# Changing an antibody Fv against a hybrid cluster-associated redox disulfide protein

The target was the hybrid cluster-associated redox disulfide protein from Hyphomicrobiales.

Target sequence, possibly a single domain: MTDPCAVGPDMVLDDLMRTWPATIGVLIRYRMLCIGCPINAFHTVAEACAAHGVDEACFTADLIEAAVGGERADTG

Starting Fv, with each chain numbered sequentially: VH: QVQLVQSGAEVKKPGASVKVSCKASGYTFTETAMHWVRQAPGQGLEWMGRILPKKGTAKYAPRLQDRVTMTRDTSTSTVYMELSSLRSEDTAVYYCASLLNRRNYWGQGTTVTVSS VL: DVVMTQSPLSLPVTLGQPASISCKSSQSLLSEYGNNNLNWFQQRPGQSPRRLIYQVSKREPGVPDRFSGSGSGTDFTLKISRVEAEDVGVYYCLQRNAPPWLFGQGTRLEIK

Modelled complex:
Amino acid sequence: MTDPCAVGPDMVLDDLMRTWPATIGVLIRYRMLCIGCPINAFHTVAEACAAHGVDEACFTADLIEAAVGGERADTG
Amino acid sequence: QVQLVQSGAEVKKPGASVKVSCKASGYTFTETAMHWVRQAPGQGLEWMGRILPKKGTAKYAPRLQDRVTMTRDTSTSTVYMELSSLRSEDTAVYYCASLLNRRNYWGQGTTVTVSS
Amino acid sequence: DVVMTQSPLSLPVTLGQPASISCKSSQSLLSEYGNNNLNWFQQRPGQSPRRLIYQVSKREPGVPDRFSGSGSGTDFTLKISRVEAEDVGVYYCLQRNAPPWLFGQGTRLEIK
């Protein structure tokens, strides 16, 4: 089971958003899900930050905050 | 606790191939990239590539891309690195590694010796 | 074609004295955010590498306070305020952007 505090550079964005839907808003805020963006959900946190010129430390902190405070997706 | 456990040492002849395994436990294998890094005797660290385990997609270092293949078996939480057309300069310790949160995990290393 | 260059490559140090290791990136094309993903690794004799510092200056859990990282732009530094016997090993910087990972060539720290 993935702990929100385990969010890190090698976590894949698609899996992160599926596990913690509240993180979708973070990606939108950082403009990672905009129309025409070159990044896609197959990238890792580190890859997305590099491609978009985003401060990885700030982005990761915001992801963790969203994951901890948000509703976990049902694990089935 | 996270563990990355690699297969044992290999001795190969030039021109052969080697396939090194790395079994992951203690975290959700499919959600996190796995990297491979090698170190020739007395030399520095060289990044070889990384695999995204869910879809099995990989990105390789340009110097190695024509000889390296990374695959995985999600049922055993294991990634594989295969290096073909081996040369003596491929003699090295091969490591798998992953970055989980603010933690960095490395396998114990697999010594591959290429000698005639 | 970004290269990470460490200096010195060999660093003999007297026990209890400070040590300083430099890491410089070769290209003005590095983004400021790519430079902020600068890591430092320690490899003790016979062991796998372990990360000491991530994001330029943040210590991994369990890394002693005597290790500190600093820098920005193209110039980064790892400092050990008081070298202990257990600090013997090779130190690597890693500029960790999206692939590829770019390692420095390493600095061998020895007790003289």

Every structure and every effect on binding described here was predicted by computation, not measured.

## Light K58D

With light K58D, computed binding went down sharply. In the parent, the best design so far, light Lys58 sat in CDR-L2 and made no lasting contact with the target. With aspartate there, the model could not place the antibody reliably.

The contacts did not explain the loss. One possibility is that reversing the charge was unfavorable near an acidic part of the target, which includes Asp55 and Glu56. The starting design remained the parent.

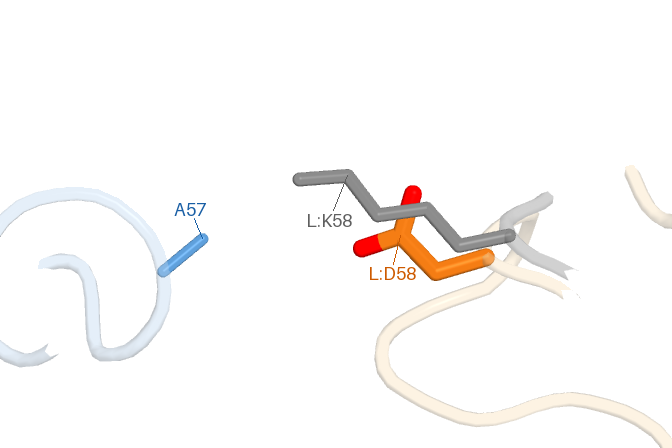
Light K58D laid onto the parent's pose near target Ala57, with the old side chain in gray, the new one in orange and the target in blue. The close-ups each come from a single predicted structure, whose polar contacts are dashed; the text counts only contacts that most of the models share.

## Heavy R50W + L99F

The variant carrying heavy R50W + L99F was far less likely to bind, by the model. Heavy Arg50 in CDR-H2 had formed a salt bridge with target Glu47. Heavy Leu99 in CDR-H3 had rested against target Pro9 and Asp10, hydrogen bonding to Asp10 through its backbone.

No dependable complex emerged. Tryptophan cannot replace arginine's charge, and phenylalanine may have crowded the target loop, but the two effects could not be separated. Neither change was kept.

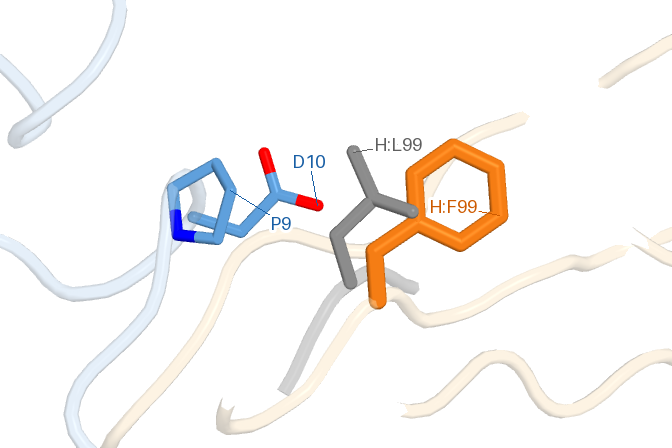
Heavy L99F overlaid on the parent's pose, with target Pro9 and Asp10.

## Heavy H35K

Predicted affinity was much lower after heavy H35K. The parent's His35, in CDR-H1, had hydrogen bonded to target Asp10, whereas the variant had no well-defined binding position.

Lysine might look like a natural partner for aspartate. However, it is longer and more flexible than histidine, and its charge is costly to bury unless well paired. The geometry of the hydrogen bond probably mattered more than an opposite charge, and histidine stayed.

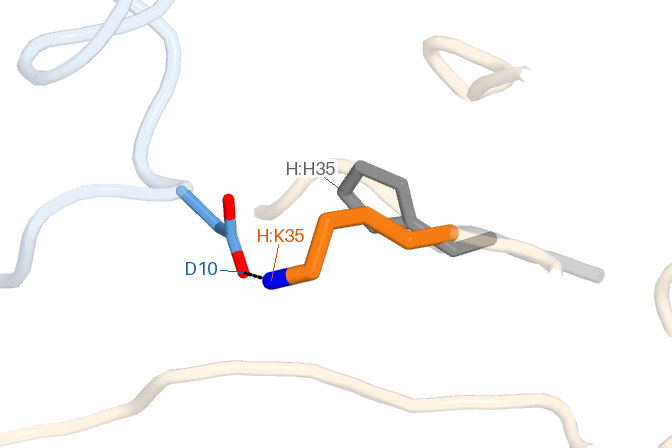
Heavy H35K beside target Asp10.

## Heavy L99I + N101Y

Two CDR-H3 changes, heavy L99I + N101Y, lowered computed binding. Heavy Leu99 had lain against target Pro9 and Asp10, and heavy Asn101 against target Ala6. The new arrangement was too uncertain for its contacts to be read.

Isoleucine branches next to the backbone, which at this position supplied hydrogen bonds to the target, and tyrosine needs much more room than asparagine. Either could have disturbed the loop. The parent was retained.

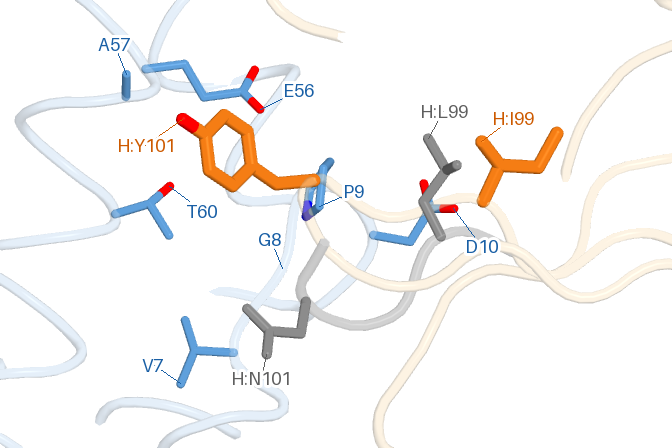
Heavy L99I + N101Y laid onto the parent's pose, with target residues including Val7, Gly8, Pro9 and Asp10.

## Light Y33F + K58W

Light Y33F + K58W brought a large drop in predicted affinity. Light Tyr33 in CDR-L1 had leaned on target Asp55, while light Lys58 had no regular partner. The model found no convincing fit for the variant, and it was dropped.

One change removed only a hydroxyl, and the other traded a charge for a bulky ring. Since light K58D had also fared badly, losing the lysine was a plausible cause, though this pair did not isolate it.

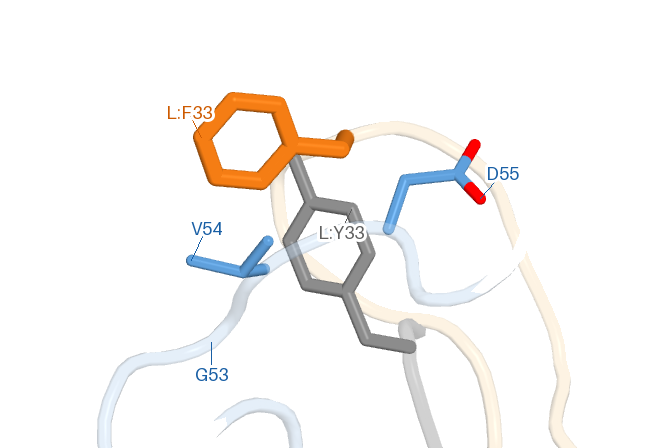
Light Y33F superimposed on the parent's pose, with target Gly53, Val54 and Asp55.

## Heavy H35F

By the model, heavy H35F left the antibody much less likely to bind. Phenylalanine kept a flat ring but lacked the nitrogens that let histidine hydrogen bond to target Asp10, and the variant's placement became unreliable.

Together with the lysine result, this suggested that the site needed a polar group at a particular reach. The change was discarded.

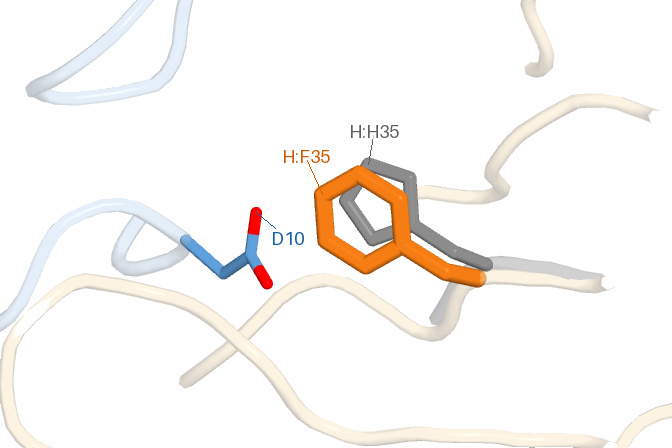
Heavy H35F laid onto the parent's pose next to target Asp10.

## Heavy E31F + K55R

Computed binding went up with heavy E31F + K55R. In CDR-H1, heavy Glu31 had touched target Asp15, hydrogen bonded to Thr19 and shared a backbone hydrogen bond with Val12. Phenylalanine gave up the Thr19 bond and kept the rest. In CDR-H2, heavy Arg55 lay against target Phe42, as lysine had.

Removing a negative charge beside target Asp15 may have eased repulsion, and arginine's flat guanidinium group may have suited the aromatic ring. Neither change was tested alone, and both went into the new parent.

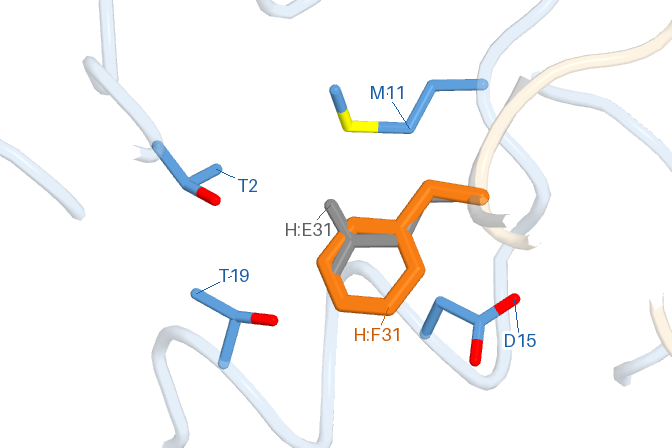
Heavy E31F with target Thr2, Met11, Asp15 and Thr19.

## Heavy H35T + L99Y

For heavy H35T + L99Y, predicted affinity was far lower than the parent's. Both original residues had hydrogen bonded to target Asp10, histidine through its side chain and leucine through its backbone. The variant yielded no trustworthy complex and was set aside.

Threonine is polar but may have been too short to reach the aspartate. Tyrosine, like phenylalanine earlier, may have been too bulky for heavy position 99.

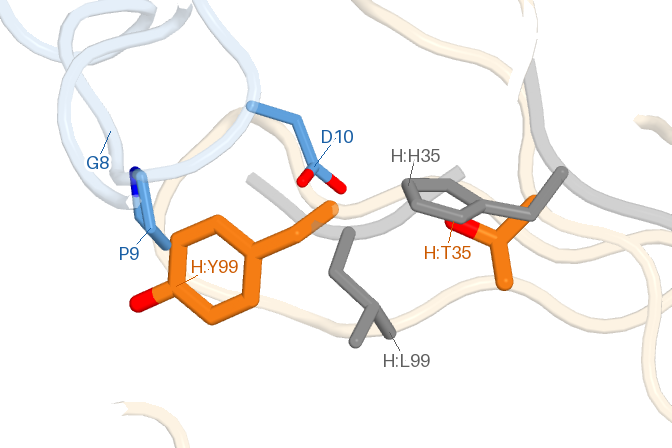
Heavy H35T + L99Y around target Gly8, Pro9 and Asp10.

## Heavy S98N + light R96Y

Combining heavy S98N + light R96Y sent computed binding steeply down. Heavy Ser98 in CDR-H3 had only grazed target Asp10. Light Arg96 in CDR-L3 had done more, pressing against target Pro9 and forming a salt bridge with Glu56.

The model could not settle on a pose. Losing the salt bridge was a likely reason, although the larger asparagine could also have interfered. Neither change went forward.

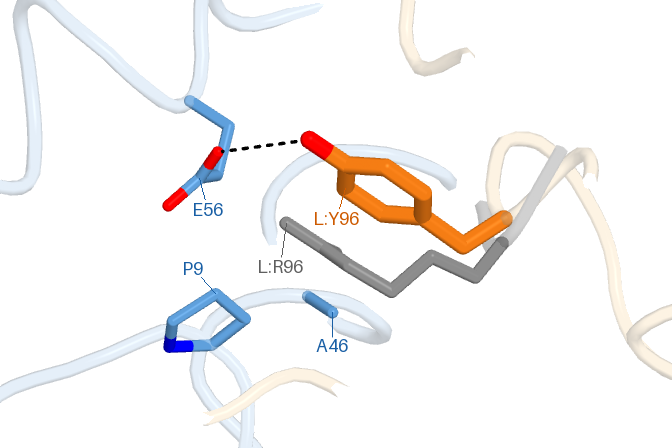
Light R96Y with target Pro9, Ala46 and Glu56.

## Light R96D

On its own, light R96D made binding far less likely in the model. Aspartate put a short, negative side chain where arginine had reached across target Pro9 and paired with Glu56, and no clear binding mode remained.

Attraction had presumably turned into repulsion. This single change showed that the position was sensitive in itself, and the parent kept its arginine.

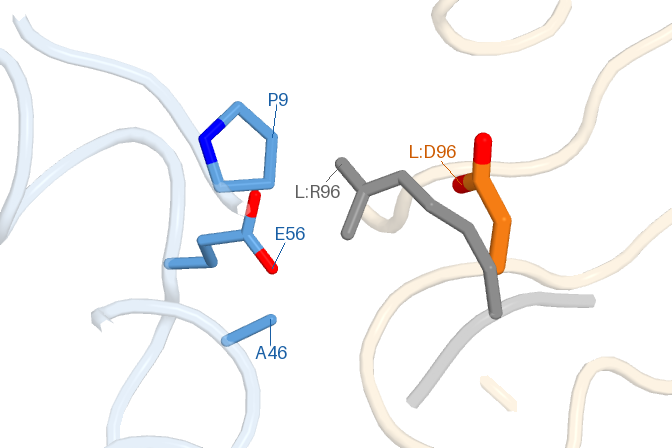
Light R96D near target Pro9, Ala46 and Glu56.

## Heavy T32F + N101G

Predicted affinity was higher with heavy T32F + N101G. Heavy Thr32 in CDR-H1 had contacted only target Asp10, whereas phenylalanine also reached Ala6 and Met11. Heavy Asn101 in this parent had merely brushed target Cys5 through Pro9 and Ile64, while glycine formed a backbone hydrogen bond with Ala6. Elsewhere, heavy Phe31 gained contact with target Met11, and light Tyr33 with target Gly53.

The new ring probably covered more nonpolar surface, and glycine may have let the backbones approach each other. The credit could not be divided, and the variant became the parent.

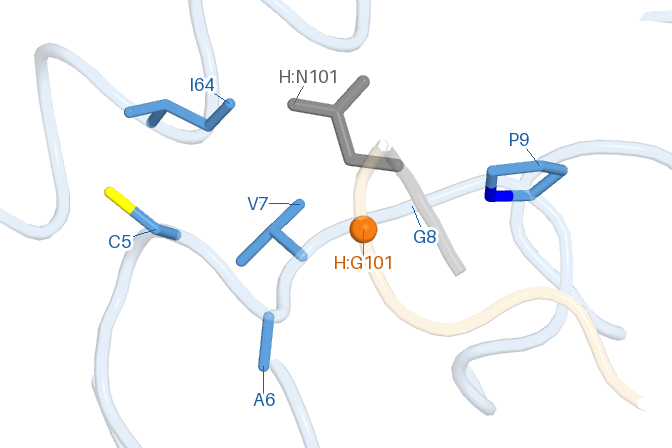
Heavy N101G with target Cys5 through Pro9 and Ile64.

## Heavy R50L + light Q55N

Heavy R50L + light Q55N reduced computed binding by a wide margin. Heavy Arg50 had paired with target Glu47, and light Gln55 in CDR-L2 had touched target Ala57. The variant could not be positioned with confidence and was rejected.

Leucine cannot make a salt bridge, and the shorter asparagine may have fallen out of reach. Both variants lacking heavy Arg50 fared badly, which pointed to its charge, although each carried a second change.

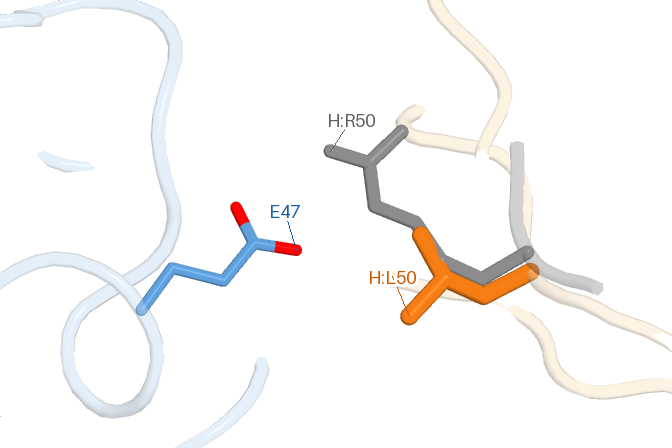
Heavy R50L overlaid on the parent's pose beside target Glu47.

## Light S31Y

After light S31Y, predicted affinity was essentially unchanged. Neither serine nor tyrosine at this CDR-L1 position made persistent contact with the target. The larger ring apparently had room but nothing to engage, and the parent stayed as it was.

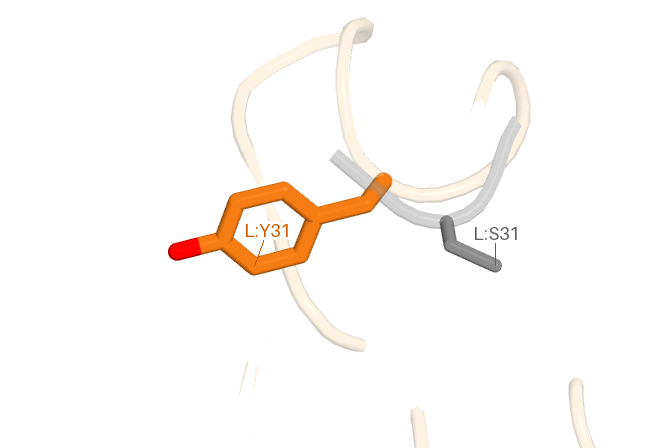
Light S31Y, with no target residue near enough to be drawn.

## Heavy F31K + light Y33I

The model found heavy F31K + light Y33I about as likely to bind as the parent. Heavy Phe31 had lain against target Thr2, Met11 and Asp15. Lysine lost Met11, kept Asp15 and the backbone bond to Val12, and hydrogen bonded to Thr2 and Thr19. Light Tyr33 had touched target Gly53 and Val54, while isoleucine touched Val54 and Asp55.

Polar contacts may have made up for lost packing, or the two changes may have offset each other. Neither was carried forward.

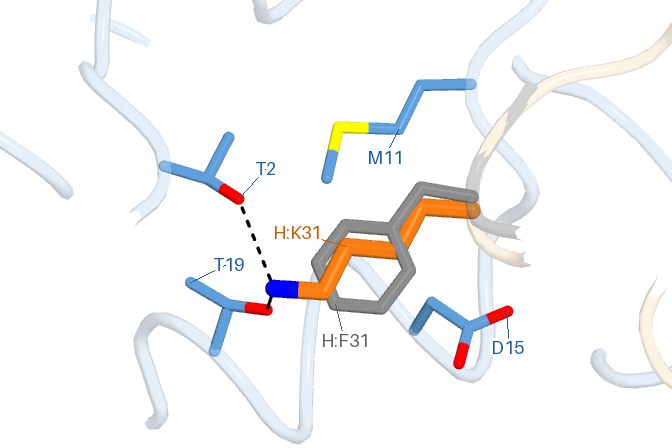
Heavy F31K among target Thr2, Met11, Asp15 and Thr19.

## Heavy L99S

Heavy L99S raised predicted affinity. Leucine had contacted target Pro9 and Asp10. Serine lost Pro9 but still touched Asp10 and kept the backbone hydrogen bond to it.

No new contact at this position accounted for the gain. A small polar side chain may simply have sat more comfortably beside the aspartate. That would fit the losses with phenylalanine, isoleucine and tyrosine, though each of those came with another change. Serine was kept.

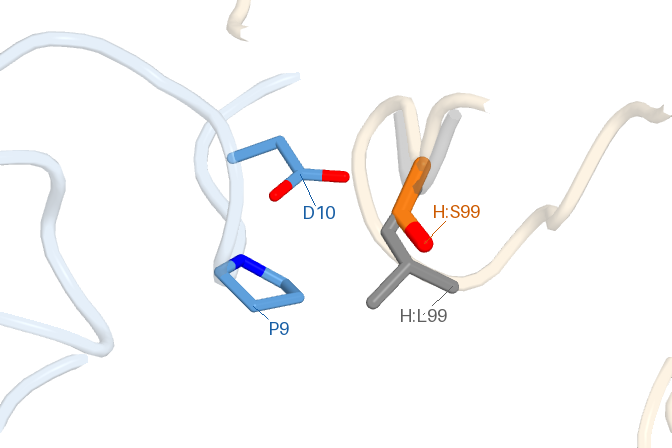
Heavy L99S with target Pro9 and Asp10.

## The final design

The best design carried heavy E31F + T32F + K55R + L99S + N101G and the original light chain. Its predicted affinity was far higher than that of the starting Fv, and its interface was modelled with confidence.

Final Fv: VH: QVQLVQSGAEVKKPGASVKVSCKASGYTFTFFAMHWVRQAPGQGLEWMGRILPKRGTAKYAPRLQDRVTMTRDTSTSTVYMELSSLRSEDTAVYYCASSLGRRNYWGQGTTVTVSS VL: DVVMTQSPLSLPVTLGQPASISCKSSQSLLSEYGNNNLNWFQQRPGQSPRRLIYQVSKREPGVPDRFSGSGSGTDFTLKISRVEAEDVGVYYCLQRNAPPWLFGQGTRLEIK

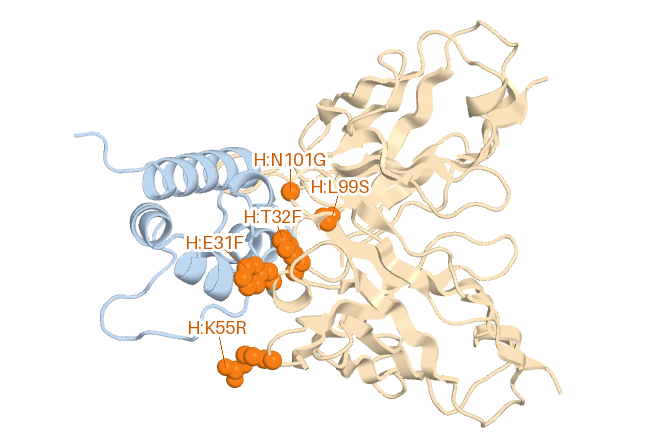
The final complex, with the target in pale blue, the binder in pale orange and the side chains that differ from the start as orange spheres.

## What this target wants from a binder

The predictions favored a close hold on the loop around target Asp10, with hydrogen bonds from heavy His35 and the backbones of heavy Ala33 and Ser99. Around that center, positive side chains met the target's acids: heavy Arg50 with Glu47, heavy Lys54 with Asp15, and light Arg96 with Glu56.

They also favored small residues in CDR-H3, serine at heavy 99 and glycine at heavy 101, alongside an aromatic ring at heavy 32 over target Ala6 and Met11. Heavy 31 did well as phenylalanine and appeared to tolerate lysine, suggesting that avoiding an acid beside target Asp15 mattered more than having a ring. Arginine at heavy 55 lay against target Phe42. Of the changes kept, only the serine was tested alone.

The model argued against replacing heavy His35 or light Arg96, and against an acid at light 58 despite its lack of steady contact. On the weaker evidence of paired changes, it also disfavored giving up heavy Arg50 or placing aromatic or beta-branched side chains at heavy 99.